# Minibinder variants against a MerR family transcriptional regulator

The target was a MerR family transcriptional regulator from Actinomycetes.

Target sequence: MSTRTPASPGRSIGEVAGRFDVAVSTLRWWERCGLLTPARLSGRRVYDDADIRRIALIQLLQKTAMMSLPEISALLDGTGKDQDWRTAVGARVAECEAQLARLTAAHAYLTHLLSCPNDHPTDQCPHLAEEIGTYLATGRVPAPPDSAGDTPVA

Starting binder sequence: GMSPDQRETAEDALSAAESLVKKGNPVARRTAERLRSILRRGLVPSYRAQVLGFIPILAKQAAADDDNEDLDMVVALLKEIADDIQ

Structure prediction before any mutation:
């Protein structure tokens, strides 16, 4: 008869799903993807404090960094592919920077349009008509006059 | 009979399919109906062709939407279910 280590208290999958407002199927899917490895107690999954921190980290990366599960897996895996995670995070940063630049330009353009005194600027604003002409001639979208020096950070 | 692991797989696939139905995915409705039948009746051999028929349609949608976790889940789990059906 082998000696058994006493079972540590842990949280059930239902408790964890409720705590993080995720489906039980999502937690099992993360396990299948290799992102979680909860212990088993009498055939049931139990989640310790390290598991809880890892679930929180997965959610943070999904919600804040907008990372996919394969990208998160590369970041958390660490085995034999450490260079792969830097490439994945770097590509995500570059895409975020490109989207930020596009949103900053859109924000500046719309803010400038709101300063227009015309009720129908698409038909009535000579500045917009001039910007359309420039775009057609050059293939480049003109920057609004106030875009220089503005930073979207803060 | 279905093993406990096979039942879990079908339950998780159903959960993902039902989420997709709520978001207006019409193929997911038939997928959910078949998964309910699997959970009720087991891995009936005639279900294999039907499950295999859903996979390419949903996989095309998953390829077009890299960030849809439910699509990725249902495609992967349907493949496992189809492999388990004799």
């Amino acid at each position: 008869m082998s000696t058994r280590t006493p079972a540590s208290p842990g949280r059930s999958i239902g408790e964890v799903a409720g705590r993080f407002d995720v489906a039980v199927s999502t937690l099992r899917w993360w396990e299948r993807c290799g992102l979680l490895t909860p212990a088993r107690l009498s055939g049931r999954r139990v989640y310790d404090d390290a598991d809880i921190r890892r679930i929180a980290l997965i959610q943070l990366l999904q919600k804040t960094a907008m990372m996919s599960l394969p990208e998160i897996s590369a970041l958390l895996d660490g085995t034999g592919k450490d260079q792969d995670w830097r490439t994945a995070v770097g590509a995500r940063v570059a895409e975020c920077e490109a989207q930020l630049a596009r949103l900053t330009a859109a924000h500046a353009y719309l803010t400038h349009l709101l300063s227009c005194p015309n009720d129908h600027p698409t038909d009535q604003c000579p500045h917009l008509a001039e910007e359309i002409g420039t775009y057609l001639a050059t293939g480049r979208v003109p920057a609004p006059p106030d875009s220089a020096g503005d930073t979207p950070v803060a | 009979g279905m093993s406990p692991d096979q039942r879990e797989t079908a339950e998780d696939a159903l959960s993902a399919a039902e989420s997709l139905v709520k978001k207006g995915n019409p193929v997911a409705r038939r997928t959910a109906e078949r998964l309910r039948s699997i959970l009720r009746r087991g891995l009936v051999p005639s279900y294999r062709a039907q499950v295999l028929g859903f996979i390419p349609i949903l996989a095309k949608q998953a390829a077009a939407d890299d960030d849809n976790e439910d699509l990725d889940m249902v495609v992967a789990l349907l493949k496992e279910i189809a492999d388990d059906i004799q």

All structures and binding effects described here came from computation, not from experiment.

## The binder's loop and helix 4

The first candidate added p.Asp66Pro to the starting binder and gave a predicted gain. Neither residue made a lasting contact with the target from this loop position, so the contacts did not explain the result. Proline restricts the backbone and may have steadied the loop. This candidate became the reference, the best design so far, on which further mutations were made and against which they were judged.

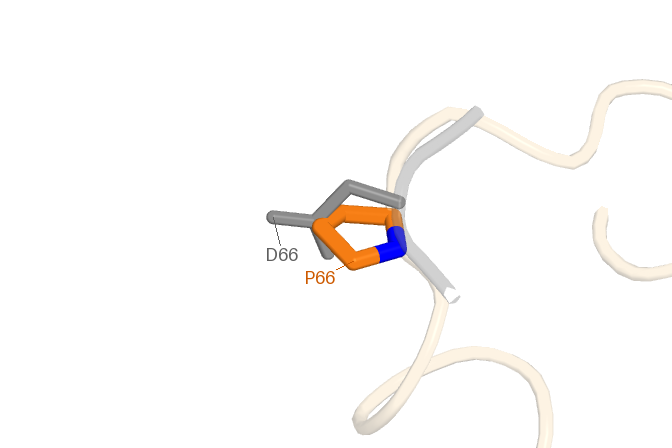
The binder mutation p.Asp66Pro, with the old side chain in gray and the new in orange; target residues, blue in close-ups, were too distant to be drawn. Throughout, dashed lines are the polar contacts of just the one model drawn; the discussion ignores those that don't recur across predictions.

In helix 4, p.Leu77Ile led to a predicted loss. Leu77 had rested against the target's Arg32, which isoleucine only grazed, and the binder's Glu69 also lost its packing against the target's Trp29. The two side chains are equal in size, so branching closer to the backbone probably made a poorer fit. Leu77 was kept.

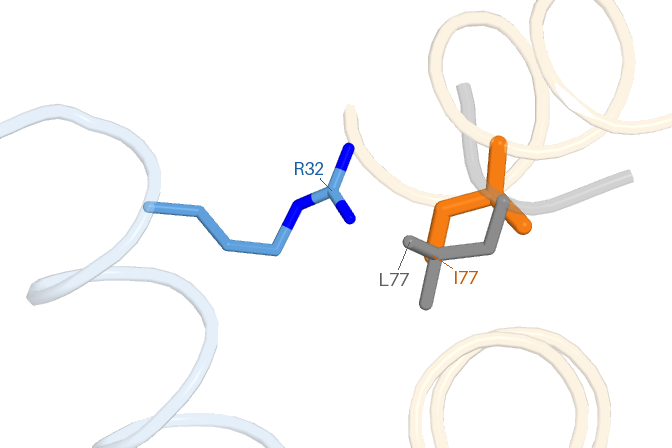
The mutation p.Leu77Ile beside the target's Arg32.

## Helix 1 opposite the target's Arg28 and Arg45

The helix 1 mutation p.Glu8Ile produced a large predicted loss and was dropped. Glu8 had lain along the target's helical Arg28 and formed salt bridges with it and with Arg45, on a target strand. With isoleucine, the binder could not be placed reliably. A hydrocarbon side chain cannot balance these positive charges, which likely contributed.

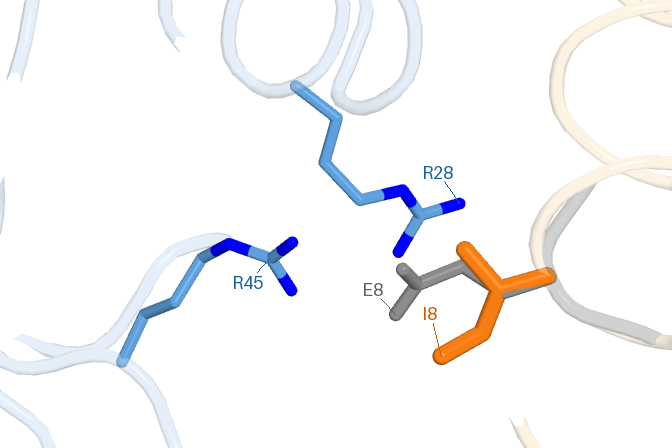
The p.Glu8Ile variant laid onto the reference pose, with the target's Arg28 and Arg45.

Combining p.Glu8Tyr with p.Ala76Tyr, in helix 4, resulted in a predicted loss. The binder adopted a different pose. Tyr8 lay against the target's Trp29 and Arg32 instead of pairing with Arg28 and Arg45, while position 76 left Trp29 for the target's Gly14 and Val24. The new aromatic contacts apparently did not make up for the old arrangement, though the effects of the two mutations could not be separated. Neither was kept.

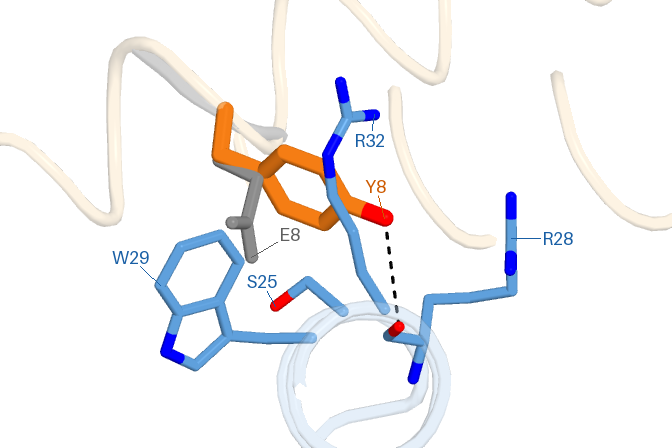
The mutation p.Glu8Tyr, with the old binder laid onto the new pose and the target's Ser25, Arg28, Trp29 and Arg32 drawn.

With p.Glu8Arg, the predicted loss was large, and no dependable binding arrangement emerged. Reversing the charge removed the acidic partner of the target's Arg28 and Arg45 and presumably added repulsion. The reference stood.

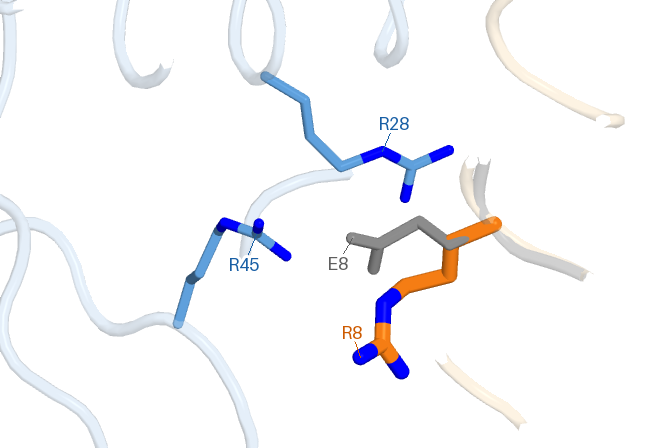
The p.Glu8Arg variant superimposed on the reference pose, near the target's Arg28 and Arg45.

## The loop near the target's Met67, and helix 1 near its Arg28

The loop mutation p.Asp67Tyr brought a predicted gain. The binder's Asp67 had formed a salt bridge with the target's Arg92. Tyrosine instead settled against the target's Met67, Ser68 and Glu71 and hydrogen-bonded to Glu71 and Arg92. Covering more surface with a longer, polar-tipped side chain seemed to outweigh losing the salt bridge, as well as the contact between the binder's Glu69 and the target's Trp29. Tyr67 joined Pro66 in the reference.

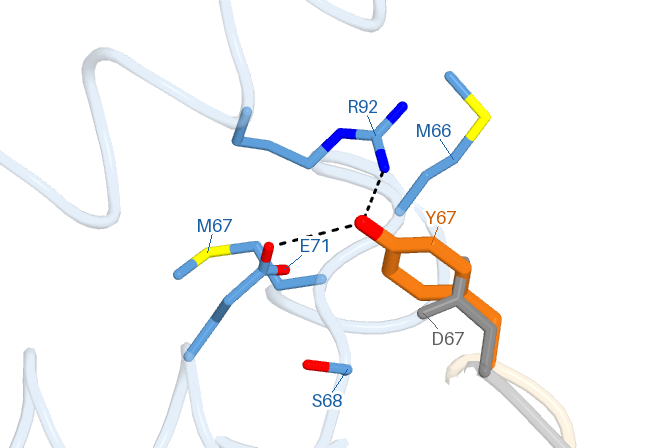
The mutation p.Asp67Tyr among the target's Met66, Met67, Ser68, Glu71 and Arg92.

Back in helix 1, p.Glu8Ala came out as a predicted loss and was set aside. Alanine only brushed the target's Arg28, and the salt bridges to Arg28 and Arg45 disappeared. Since alanine adds neither bulk nor charge, this suggested that glutamate's own interactions were valuable.

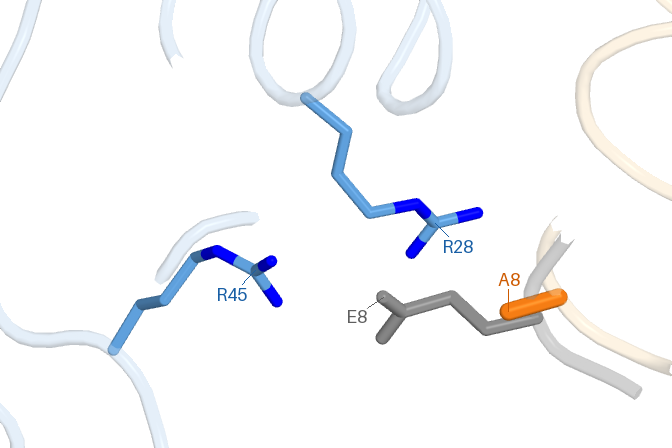
The mutation p.Glu8Ala facing the target's Arg28 and Arg45.

The next candidate paired p.Ser19Arg in helix 1 with p.Tyr67Arg in the loop, for a predicted gain. Ser19 had made no stable contact, whereas the longer Arg19 reached the target's Ser25 with a hydrogen bond. Arg67 gave up tyrosine's hydrogen bonds and lay along the target's loop at Met66, Met67 and Ser68, although this put it near the like charge of the target's Arg92. Added reach may have helped at either site, but neither mutation was tested alone. Both were carried into the new reference.

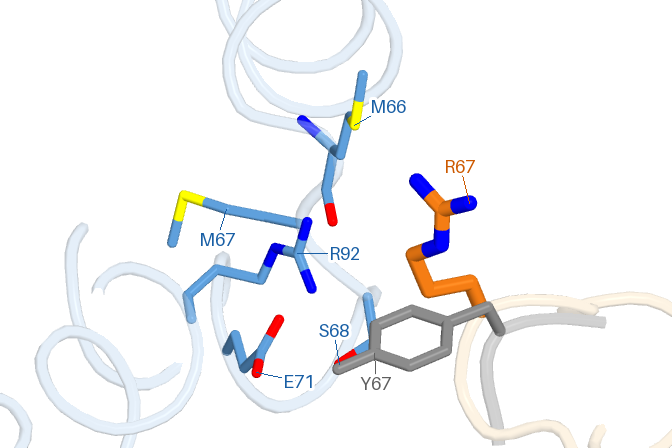
The mutation p.Tyr67Arg with the target's Met66, Met67, Ser68, Glu71 and Arg92.

## Along the target helix from Ser25 to Arg32

A candidate carrying p.Asp12Ala showed a large predicted loss. From helix 1, Asp12 had nestled against the target's Ser25 and Arg28 and formed a salt bridge with Arg28. Alanine kept only a faint contact with Ser25. The binder's Thr9 and Leu77 also lost their hold on the target's Arg32, suggesting that Asp12 helped to seat both helices. The aspartate stayed.

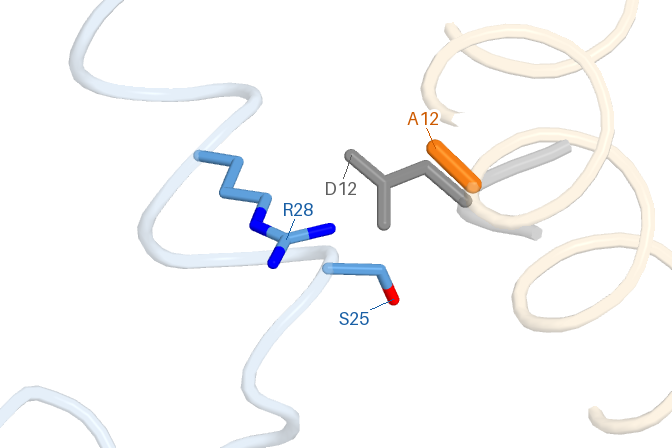
The mutation p.Asp12Ala next to the target's Ser25 and Arg28.

Together, p.Asp12Asn and p.Glu80Met caused a large predicted loss and were not adopted. The binder's position on the target became uncertain. Asp12 had paired with the target's Arg28, and Glu80, in helix 4, with its Arg32. Neutral replacements cannot form those salt bridges, a plausible cause, though each mutation's share was unknown.

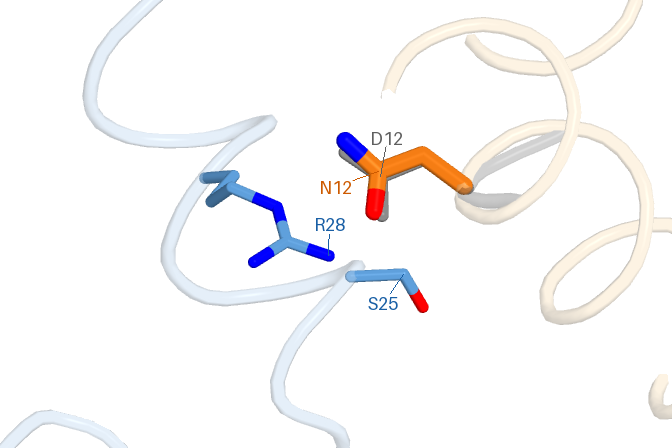
The mutation p.Asp12Asn, with the variant laid onto the reference pose beside the target's Ser25 and Arg28.

For p.Thr9Ile in helix 1, the prediction was essentially unchanged. Threonine's hydrogen bond to the target's Arg32 gave way to a glancing contact, so that bond appeared to contribute little. The reference retained Thr9.

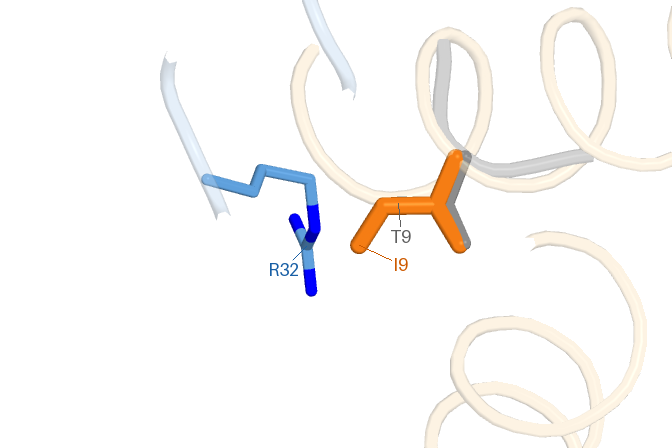
The mutation p.Thr9Ile near the target's Arg32.

The pair p.Glu8Gln and p.Asp72Asn yielded a predicted loss, leaving the reference as it was. Gln8 still leaned on the target's Arg28 but made no salt bridges, while position 72, in helix 4, skimmed the target's Trp29 as before. The binder's Arg67 also no longer sat close to the target's Arg92. Because glutamine has nearly the shape of glutamate, the missing charge at position 8 was the likeliest cause, although this candidate did not isolate it.

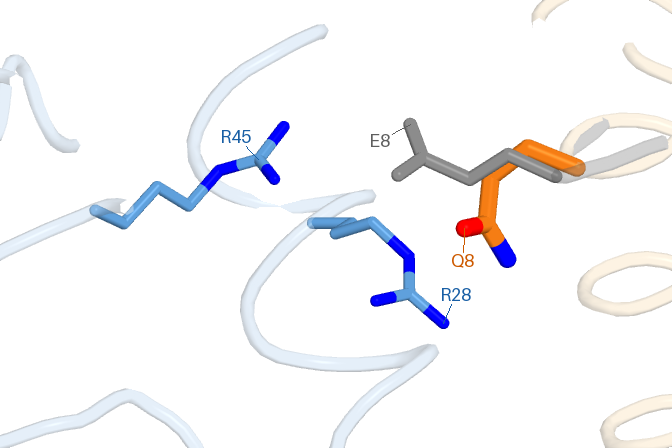
The mutation p.Glu8Gln opposite the target's Arg28 and Arg45.

When p.Asp12Thr was combined with p.Glu80Trp, a large predicted loss followed. No trustworthy pose was obtained, so the new contacts could not be described. The acidic partners of the target's Arg28 and Arg32 at these positions had again been removed together, and threonine's branching or tryptophan's bulk may have added to the cost. Both mutations were discarded.

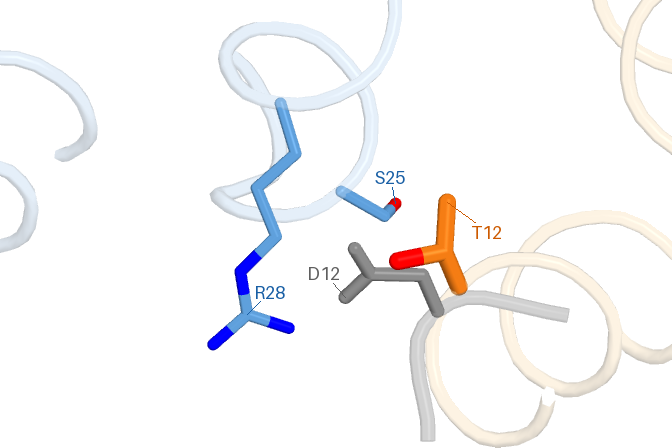
The mutation p.Asp12Thr, with the variant superimposed on the reference pose and the target's Ser25 and Arg28 drawn.

## Helix 4 around the target's Trp29

The mutation p.Met73Ile registered a predicted loss. Methionine had spanned the target's Ser25 and Trp29, whereas isoleucine held on to Trp29 alone. A long, flexible side chain probably followed this surface better than a shorter, branched one. Met73 remained.

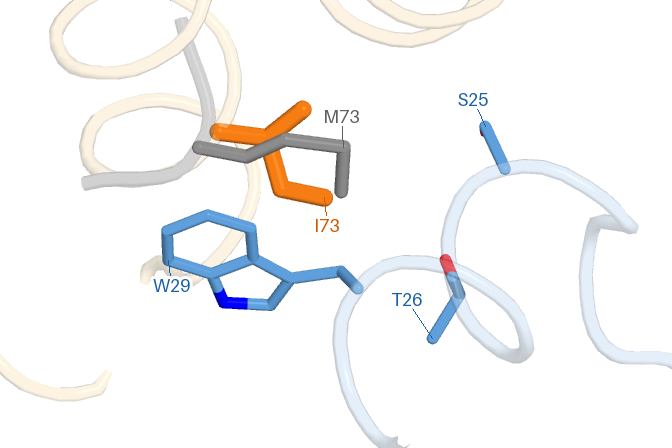
The mutation p.Met73Ile with the target's Ser25, Thr26 and Trp29.

At the neighbouring position, p.Asp72Gly made little difference to the prediction and was not taken forward. Aspartate and glycine alike had only marginal contact with the target's Trp29, so removing the side chain apparently sacrificed little.

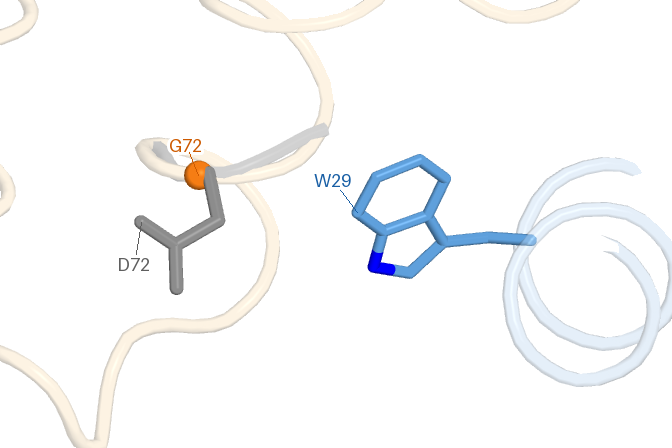
The mutation p.Asp72Gly beside the target's Trp29.

Introducing an aromatic ring with p.Asp72Phe left the prediction about level too, and Asp72 stayed. Despite its size, phenylalanine gained no real purchase on the target's Trp29. This tolerance supported the inference that p.Glu8Gln, rather than p.Asp72Asn, had caused the loss predicted for that pair.

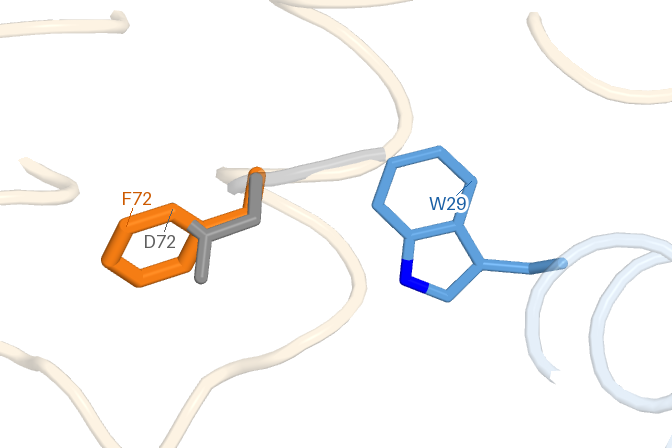
The mutation p.Asp72Phe beside the target's Trp29.

## The binding face shared by helices 1 and 4

Shortening two acidic side chains, through p.Glu8Asp and p.Glu69Asp, gave a large predicted loss. Asp8 kept its packing and salt bridge with the target's Arg28 but no longer paired with Arg45. In helix 4, Asp69 still hydrogen-bonded to the target's Gln62 and touched its Leu69, but lost the hydrogen bond to Trp30. As the charges were unchanged, reach seemed to matter at one or both positions. The reference kept both glutamates.

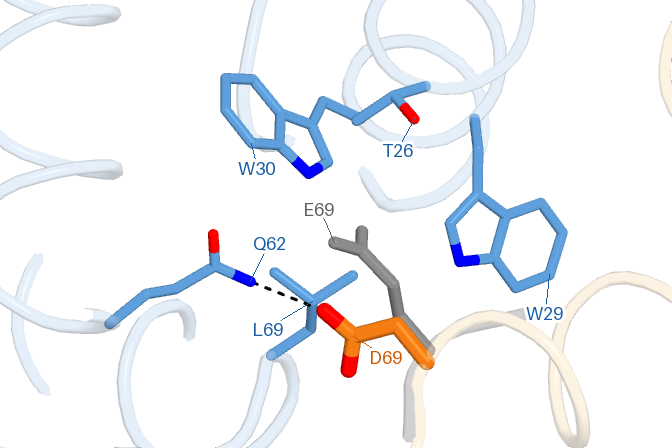
The mutation p.Glu69Asp among the target's Thr26, Trp29, Trp30, Gln62 and Leu69.

The same substitution further along helix 4, p.Glu80Asp, produced no clear predicted gain or loss. The salt bridge to the target's Arg32 survived. Elsewhere, the binder's Thr9 lost its hydrogen bond to Arg32, Leu77 its packing there, and Asp12 its packing against the target's Arg28. Preserving the charge pairs may have been enough to tolerate these shifts. Glu80 was retained.

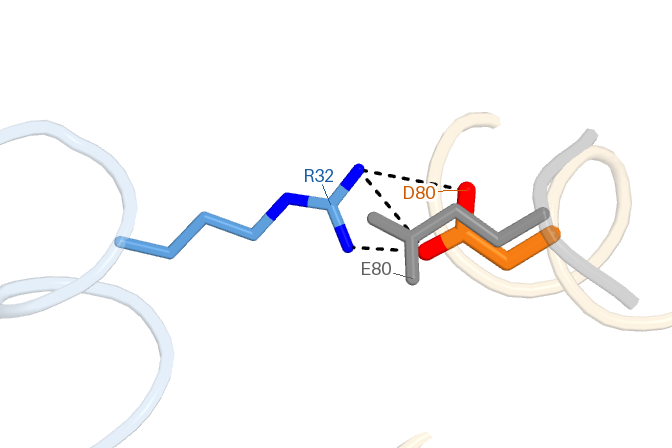
The mutation p.Glu80Asp facing the target's Arg32.

A candidate with p.Glu8Trp and p.Met73Trp suffered a large predicted loss and was rejected. How it would sit on the target was unresolved. Trp8 could not reproduce the salt bridges to the target's Arg28 and Arg45, and Trp73 may have been too bulky for methionine's place against the target's Ser25 and Trp29. Either or both could have been responsible.

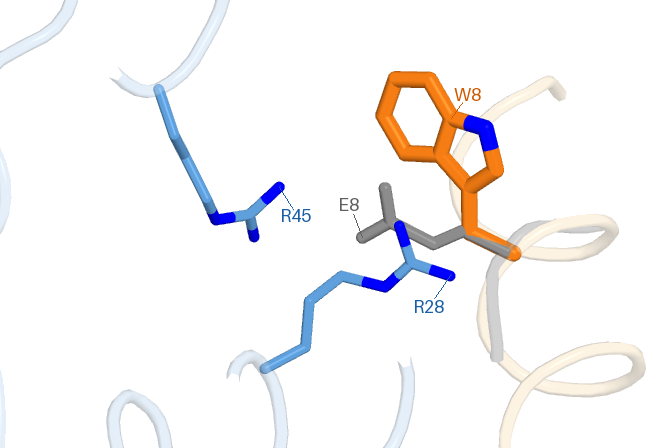
The mutation p.Glu8Trp, with the variant laid onto the reference pose near the target's Arg28 and Arg45.

## The whole interface

The best design overall carried p.Ser19Arg, p.Asp66Pro and p.Asp67Arg, the last reached by way of tyrosine. It showed a large predicted gain over the starting binder, and its interface was modelled with confidence.

Best binder sequence: GMSPDQRETAEDALSAAERLVKKGNPVARRTAERLRSILRRGLVPSYRAQVLGFIPILAKQAAADPRNEDLDMVVALLKEIADDIQ

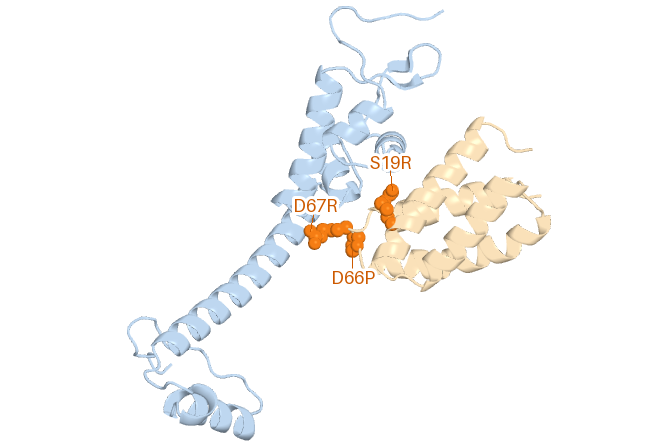
The whole final complex, with the target in pale blue, the binder in pale orange and side chains that differ from the start as orange spheres.

The predictions favored a binder that met the target's Arg28, Arg32 and Arg45 with acidic side chains. The clearest needs were on helix 1: Glu8, reaching Arg28 and Arg45, and Asp12, paired with Arg28. Every candidate that altered either showed a predicted loss. On helix 4, position 80 accepted glutamate or aspartate opposite Arg32, but neutral residues there were tried only alongside changes to Asp12. Glu69 appeared suited to reaching the target's Trp30 and Gln62, though the evidence came from a double mutation.

Between those acids on helix 4, the predictions preferred flexible Met73 against the target's Ser25 and Trp29, and Leu77 against its Arg32. Small Ala76 also lay against Trp29 but was never varied alone. In the binder's loop they favored Pro66 and a long side chain at position 67 that could lie along the target's Met67 and Ser68, with Arg67 plus Arg19 on helix 1 the best combination tried. Positions 9 and 72 tolerated the single mutations made there. The changes to avoid, by these predictions, were neutralizing Glu8 or Asp12, reversing the charge at position 8, shortening Glu8 and Glu69 together, and placing isoleucine at 73 or 77. Large aromatics at position 8 together with 73 or 76 were also disfavored.